An aspartate sitting among leucines and a methionine put a negative charge in the middle of an otherwise greasy helical patch on this target, a MarR-family DNA-binding transcriptional regulator from Frankiaceae. The binder was a 124-residue nanobody, numbered here sequentially along its chain. Every structure and binding effect below was computed, and none was measured.

Target sequence: MIHSAGQEAWLAIQVLIMAGEGQRQLHRVCQEVDLPPGALKVLLVLCGGPRPMRELVGFFQLDPSYITSMVDALERRGVARREPHPTDRRAKTVAITEDGRKVVERARELMTVPPQSFDVLSAAEQQQLLALLLRVLDAEMDIPDVMRPRPTA

Starting nanobody: QVKLEESGGGLVQAGGSLRLSCAASERSLINDWIAWFRQAPGAEREFVAVILVIVGRAYYADSVKGRFTISRDNAKVTVYLQMNNLKREDTAVYFCAVGPFFFNPKNPIGYAYWGQGTQVTVSS

Structure prediction before any mutation:
């Protein structure tokens, strides 16, 4: 069975992210900050300010029970808290705490370390890889976001 | 904490130019999006332009392509928005924002840090 170079390259990227150093890096970050991966992503969004629960659900496009579980984890860790919504008494707003901001800064620091496996490539080969990835990235930035939340009526 | 300061807004005639600046207080933004958004009175915050700092690649909203250019100063963590051929529709408060690379750069909800905004007013 013959596979295109594009199919094989795409699989290799997924292996690096999902099974290789990408997965190990994510694991180390989550252990260091003591949060599940989904909760860390929610915490990063909260850095931009308090968010209604329904906005978090819409942004991540995940089951509301998952978002509730992630917010529960953040509250148990003391990095976020639920507050009454300022204009809708039946709704809740989630806000990051001072400790939560410190956790976010630590997580960003840990996530900047590139995988050591890139060192098997020469400087010239790294430049070639970069140029190819940037062409793909430019094309990706022109693709519409098909995972957008549905418009509110 | 990252603090963002916009400057360079003002009143300009249609067809004119302005250059906005966004100065960041922190040099550890190399793996982030730095973006400009704008908000007219009564409207939602609208994506204008973004740069991925480490590689210097820029992307634009269709409404500003060819007229606006986002760039950076490698010696300082400063991002610029050069706005040419300004139209009345460009009148808005312009906000600088910084967010992690793994969120959609065109969606404002993913941005963690925001400036206070700078007013741009385009008169006829």
């Amino acid at each position: 069975m013959i596979h295109s170079a594009g199919q094989e390259a795409w699989l290799a990227i997924q292996v690096l992210i999902m099974a290789g150093e990408g997965q190990r890096q994510l694991h180390r970050v989550c252990q260091e900050v003591d949060l599940p991966p989904g909760a860390l992503k929610v915490l990063l969004v909260l850095c931009g300010g308090p968010r209604p629960m329904r906005e978090l659900v819409g942004f991540f496009q995940l089951d509301p029970s998952y978002i509730t579980s992630m917010v529960d984890a953040l509250e148990r860790r003391g990095v976020a808290r639920r507050e009454p919504h300022p204009t809708d008494r039946r709704a809740k707003t989630v806000a990051i705490t001072e400790d939560g901001r410190k956790v976010v800064e630590r997580a960003r620091e840990l996530m900047t370390v590139p995988p050591q496996s890139f060192d098997v490539l020469s400087a010239a080969e790294q430049q070639q890889l970069l140029a190819l990835l940037l062409r793909v990235l430019d094309a990706e930035m022109d693709i519409p976001d098909v995972m957008r939340p549905r418009p509110t009526a | 904490q990252v603090k963002l300061e916009e400057s360079g807004g003002g009143l300009v005639q249609a067809g004119g130019s302005l250059r906005l600046s966004c100065a960041a207080s922190e040099r550890s933004l190399i793996n982030d999006w730095i973006a400009w958004f704008r908000q007219a009175p009564g409207a939602e915050r609208e994506f204008v332009a973004v740069i991925l700092v480490i590689v210097g690649r820029a992307y634009y909203a269709d409404s500003v392509k060819g007229r606006f250019t986002i760039s950076r100063d490698n010696a300082k963590v400063t991002v610029y928005l050069q706005m040419n051929n300004l139209k009345r529709e460009d009148t808005a408060v312009y906000f600088c924002a910084v967010g992690p690379f793994f969120f959609n750069p065109k969606n404002p909800i993913g941005y963690a840090y925001w400036g206070q905004g700078t007013q741009v007013t385009v008169s006829s």

That aspartate was the target's Asp138, held by Arg57 and Tyr59 of the binder's CDR2. From CDR3, Phe102 and Phe103 covered a second hydrophobic patch around the target's Leu44, while Asp32 in CDR1 formed a salt bridge with the target's Arg108.

## Step 1: position 57

The CDR2 swap p.Arg57Tyr was predicted to leave binding about the same, so the starting design stayed. Arginine had packed on the target's Leu134 and Asp138 and formed a salt bridge with the latter. Tyrosine hydrogen-bonded to Asp138 instead and added packing on Leu137 and Met141. The binder's Tyr59 left Asp138 for hydrogen bonds with Asp142 and the Met141 backbone, so gains and losses may have balanced.

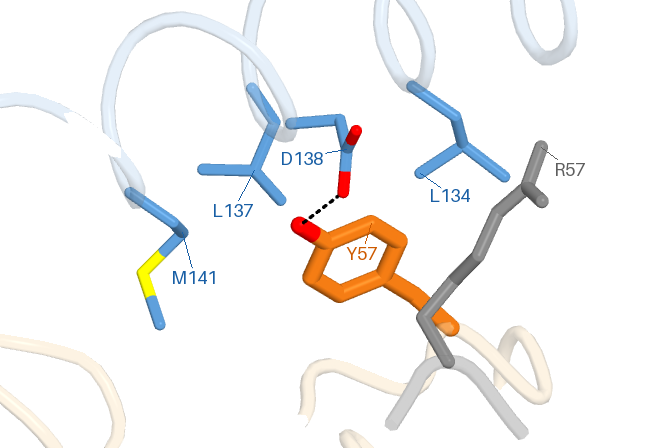
The p.Arg57Tyr swap beside Leu134, Leu137, Asp138 and Met141, with the old side chain gray, the new one orange and target residues blue. Here and below, any dashes link polar atoms that lie close in one sampled model; only those that persist from model to model count as bonds in the text.

## Step 2: positions 59 and 102

Together, p.Tyr59Leu and p.Phe102Leu were predicted to impair binding severely and were dropped. Tyr59 had hydrogen-bonded to the target's Asp138 and packed on Met141, while Phe102 had lain against Leu44 and Met111. Leucine offers neither a hydroxyl nor a broad ring, but the variant could not be placed reliably and neither swap could be blamed individually.

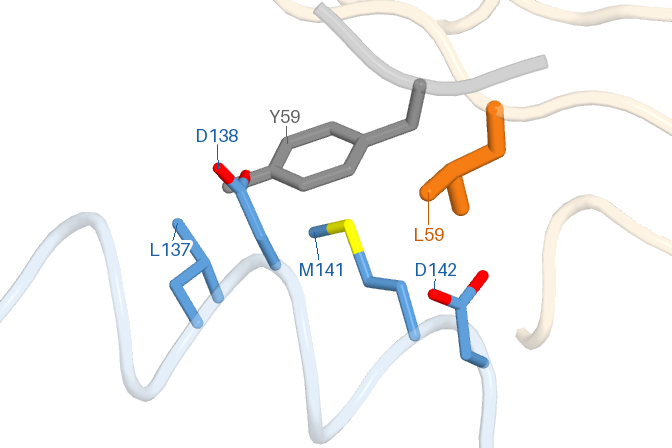
The p.Tyr59Leu swap near target Leu137, Asp138, Met141 and Asp142.

## Step 3: position 57

On its own, p.Arg57Ile was predicted to impair binding and was set aside. No dependable pose emerged. Isoleucine cannot form a salt bridge or a side-chain hydrogen bond, so unlike arginine or tyrosine it probably left the target's Asp138 short of a partner.

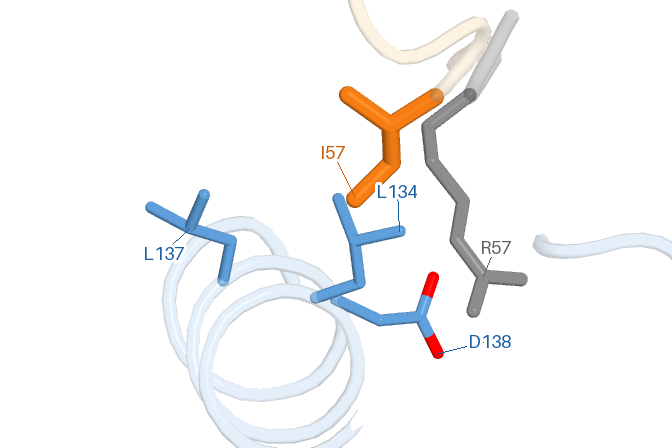
The p.Arg57Ile swap near target Leu134, Leu137 and Asp138.

## Step 4: positions 106 and 112

The CDR3 pair p.Lys106Leu and p.Ala112Trp was predicted to impair binding and was not kept. Lys106 had hydrogen-bonded to the backbone of the target's Met141, and Ala112 had packed on Cys47 with a backbone hydrogen bond to Gly48. The new pose was too uncertain to read. Losing the amine or adding a bulky indole could each have been responsible.

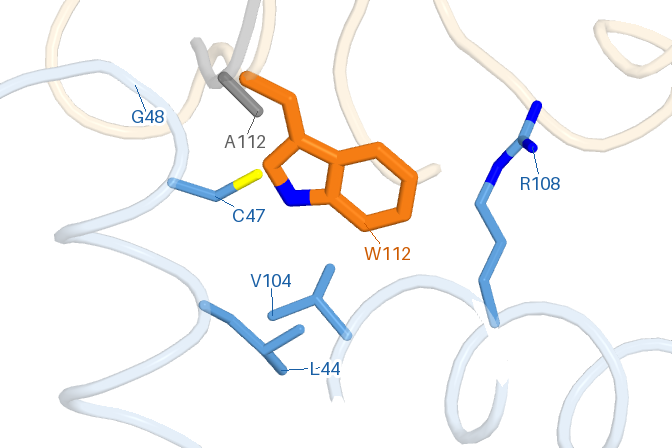
The p.Ala112Trp swap near target Leu44, Cys47, Gly48, Val104 and Arg108.

## Step 5: positions 103 and 107

Combining p.Phe103Val and p.Asn107Ala in CDR3 made little difference to predicted binding, and neither was adopted. Phe103 had packed on the target's Leu44, Val45 and Phe59, which Asn107 also grazed. Neither smaller replacement held a steady contact, the pose shifted, and the binder's Ile109 left Glu55. The contacts did not explain why this cost so little.

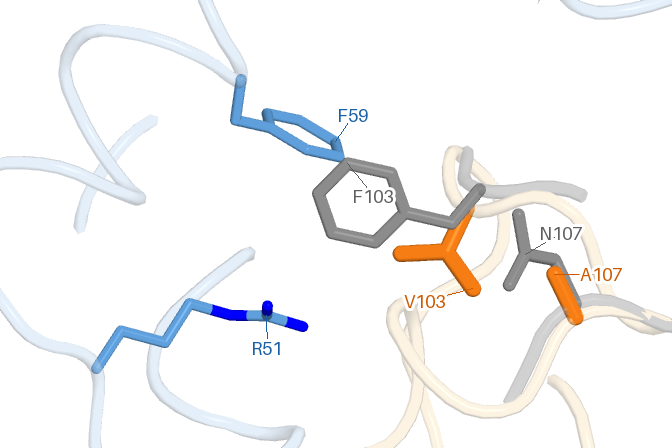
The p.Phe103Val and p.Asn107Ala swaps near target Arg51 and Phe59, with the old binder laid onto the new pose.

## Step 6: position 103

With p.Phe103Tyr, predicted binding was essentially unchanged, and phenylalanine stayed. The ring still packed on the target's Val45 and Phe59 but traded its Leu44 contact for a hydrogen bond to the Lys41 backbone. The binder's Asn104 lost its hydrogen bond to Asp145, making this look like an even exchange.

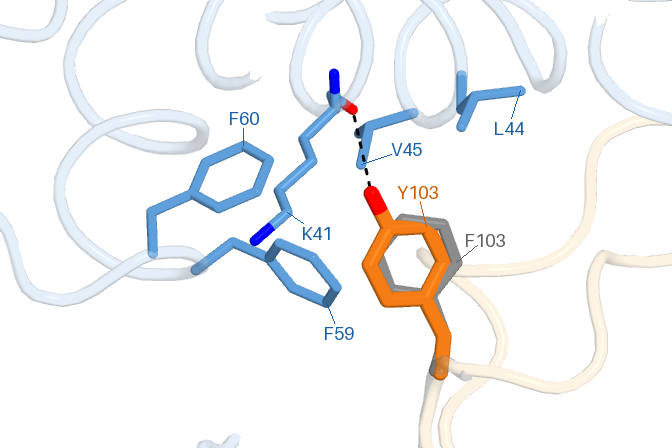
The p.Phe103Tyr swap among target Lys41, Leu44, Val45, Phe59 and Phe60.

## Step 7: positions 55 and 100

The swaps p.Val55Asn in CDR2 and p.Pro100Glu in CDR3 were predicted to impair binding, so both were discarded. Asparagine packed on the target's Leu134 as valine had, and glutamate formed a salt bridge with Arg108 where proline had made no lasting contact. A polar amide against leucine, or the loss of proline's rigidity, may have outweighed the new bridge.

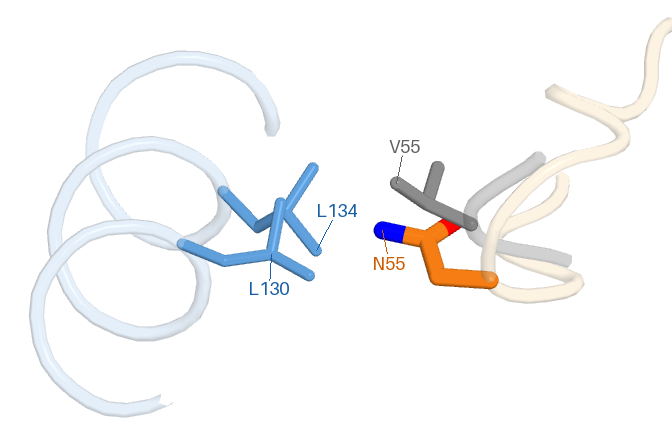
The p.Val55Asn swap beside target Leu130 and Leu134.

## Step 8: position 110

The CDR3 swap p.Gly110Ala had no clear effect on predicted binding and was left behind. Glycine had only brushed the target's Phe59, and alanine's methyl found no steady partner. The bond between the binder's Asn104 and the target's Asp145 disappeared again, apparently at little cost.

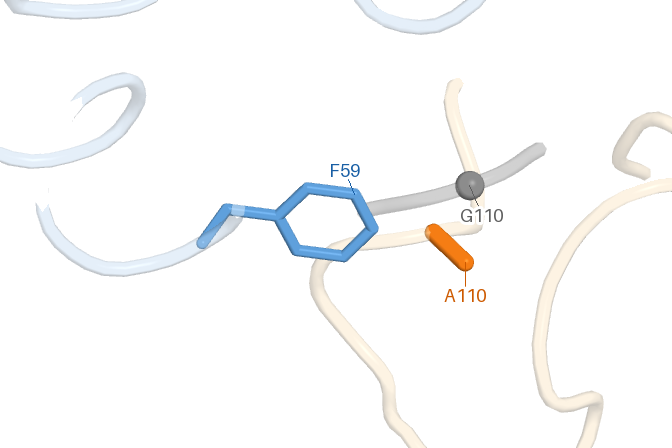
The p.Gly110Ala swap near target Phe59.

## Step 9: position 52

In CDR2, p.Leu52Val was predicted to impair binding, and leucine was retained. It had only grazed the target's Leu137, a contact the shorter valine lost. In CDR3, Phe102 also came off the target's Met111 and Asn104 off Asp145, suggesting that Leu52 helped support the neighboring loop.

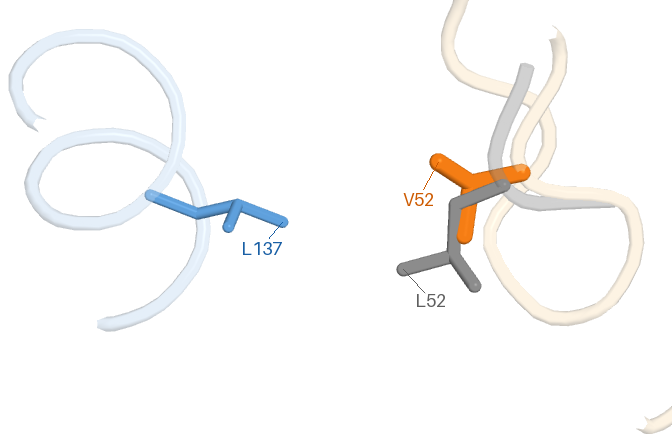
The p.Leu52Val swap near target Leu137.

## Step 10: position 29

The CDR1 swap p.Leu29Val was predicted to improve binding and gave the best design so far. Leucine had made no steady target contact, and valine only just reached Arg108. The binder's Ile109 even lost a backbone hydrogen bond to the target's Arg51, so the contacts offered little explanation for the gain.

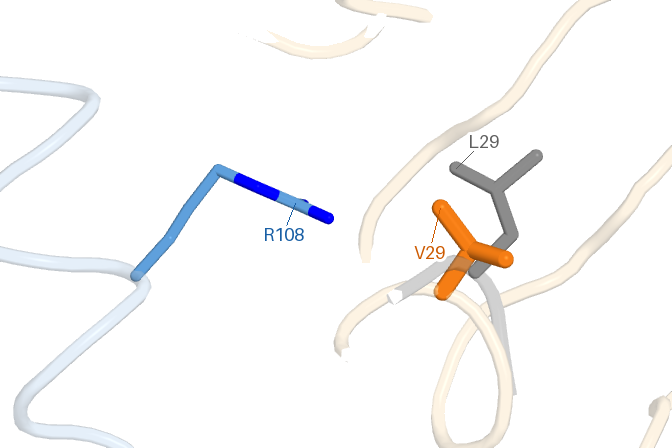
The p.Leu29Val swap near target Arg108.

## Step 11: positions 101 and 112

Added to the Val29 design, p.Phe101Pro and p.Ala112Gly were predicted to improve binding, and both were carried forward. Position 101 had no steady target contact before or after. Glycine gave up alanine's packing on the target's Cys47 but made the backbone hydrogen bond to Gly48. The binder's Lys65 lost a salt bridge with Asp142, and Phe102 left Met111. With contacts mostly lost, a more favorable CDR3 shape was one possible explanation.

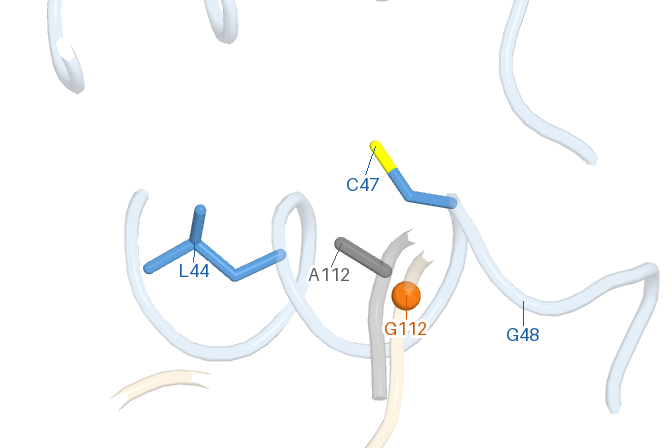
The p.Ala112Gly swap beside target Leu44, Cys47 and Gly48.

## Step 12: positions 33 and 106

Pairing p.Trp33Phe in CDR1 with p.Lys106Gly was predicted to impair binding, and neither was kept. Neither ring at position 33 touched the target steadily. Glycine lost lysine's hydrogen bond to the target's Met141 backbone and only skimmed Val146, Met147 and Pro149, although the binder's Phe47 and Tyr59 gained packing on Met147. The missing bond may have mattered, as may altered packing within the nanobody.

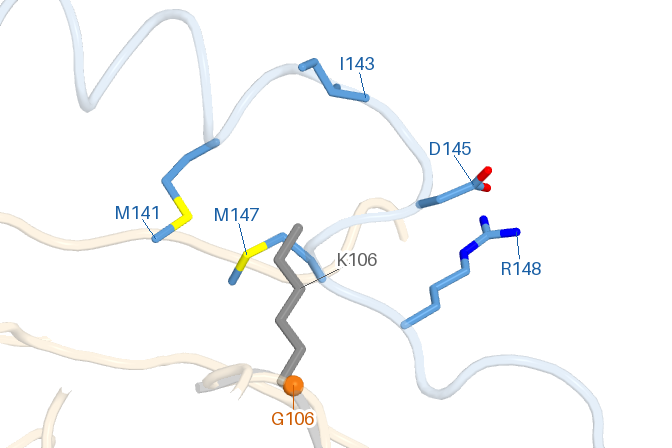
The p.Lys106Gly swap near target Met141, Ile143, Asp145, Met147 and Arg148.

## Step 13: positions 106 and 112

Introducing p.Lys106Arg with p.Gly112Leu was predicted to improve binding, producing a new best design so far. Arginine kept the hydrogen bond to the target's Met141 backbone, added a salt bridge with Asp145 and packed on Arg148 despite their like charges. Leucine kept the Gly48 backbone bond and added packing on Leu44 and Cys47. The binder's framework Asp62 also gained backbone-mediated hydrogen bonds with Asp145, again bringing like charges close. Both swaps added plausible contacts, so the credit could not be divided.

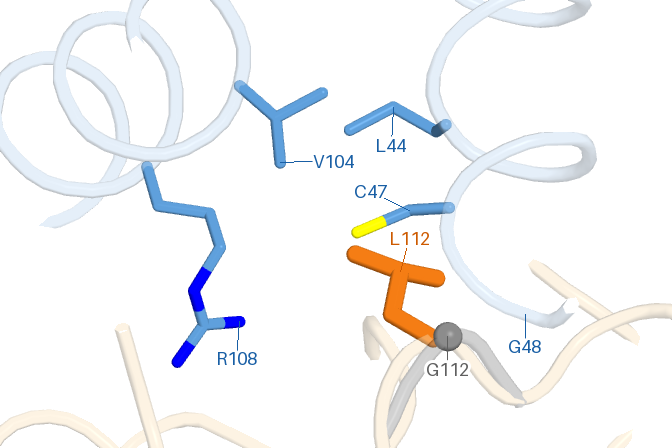
The p.Gly112Leu swap among target Leu44, Cys47, Gly48, Val104 and Arg108.

## Step 14: positions 57 and 106

On that background, p.Arg57Ile and p.Arg106Lys were predicted to impair binding and were rejected. Isoleucine packed on the target's Leu134 and Leu137 but lost the Asp138 salt bridge, and the binder's Tyr59 lost hold of Leu137 and Asp138. Lysine merely grazed Ile143, giving up arginine's contacts with Met141, Asp145 and Arg148. The isoleucine had already fared poorly alone, though either swap could have contributed here.

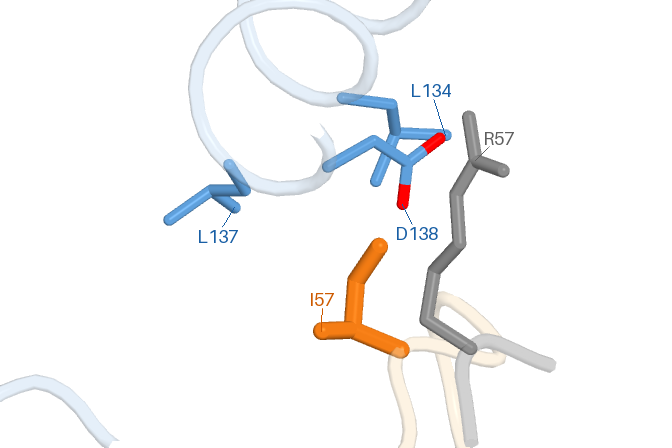
The p.Arg57Ile swap beside target Leu134, Leu137 and Asp138.

## Step 15: positions 57 and 107

The combination of p.Arg57Phe and p.Asn107Met was predicted to impair binding sharply and was not adopted. Methionine packed on the target's Phe59, as asparagine had, and the binder's Ile109 gained contact with Val45. Phenylalanine covered Leu134, Leu137, Asp138 and Met141, like the tyrosine of step 1, but had no hydroxyl to replace the salt bridge. The binder's Tyr59 also let go of Leu137 and Asp138. Covering that carboxylate without a polar partner was the likely problem, although the methionine was never tested separately.

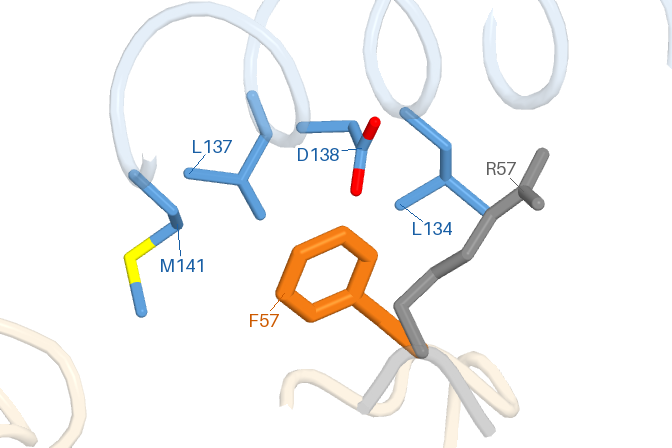
The p.Arg57Phe swap against target Leu134, Leu137, Asp138 and Met141.

## What the predictions favored

The best design overall came from step 13 and differed from the start by p.Leu29Val, p.Phe101Pro, p.Lys106Arg and p.Ala112Leu. It was predicted to bind far better than the starting nanobody, with moderate confidence in the modelled interface.

Final nanobody: QVKLEESGGGLVQAGGSLRLSCAASERSVINDWIAWFRQAPGAEREFVAVILVIVGRAYYADSVKGRFTISRDNAKVTVYLQMNNLKREDTAVYFCAVGPPFFNPRNPIGYLYWGQGTQVTVSS

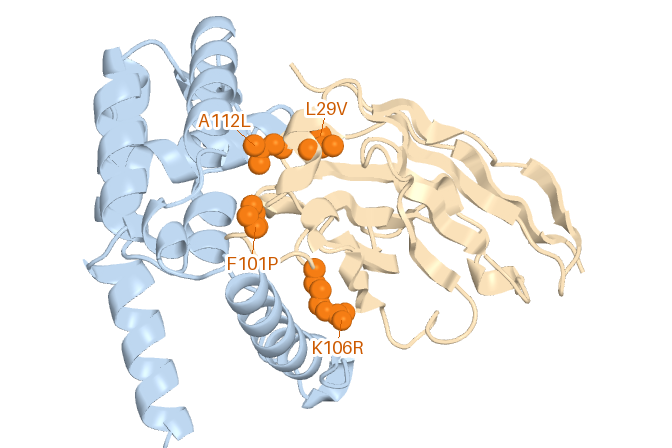
The whole final complex, with the target pale blue, the binder pale orange and side chains that differ from the start as orange spheres.

The predictions favored a binder that covered both hydrophobic patches while pairing the acids nearby. The target's Asp138 suited a hydrogen-bond donor at binder position 57, arginine or about equally tyrosine, alongside Tyr59. Arg106 served the target's Met141 backbone and Asp145, while Asp32 paired with the target's Arg108.

Around the target's Leu44, Cys47 and Phe59, the favored design used the binder's Phe102, Phe103, Ile109 and Leu112, with position 112 also bonding to Gly48 through its backbone. Position 103 tolerated substitution. Val55 covered the target's Leu134, and the binder's Val29, Leu52 and Pro101 were worth keeping despite little direct contact.

The clearest things to avoid were a purely hydrophobic side chain at position 57 and shortening Leu52 to valine. Leucine at 59 or 102, asparagine at 55, glutamate at 100, leucine or glycine at 106 and tryptophan at 112 were also suspect, though the predictions counted against them only in paired swaps.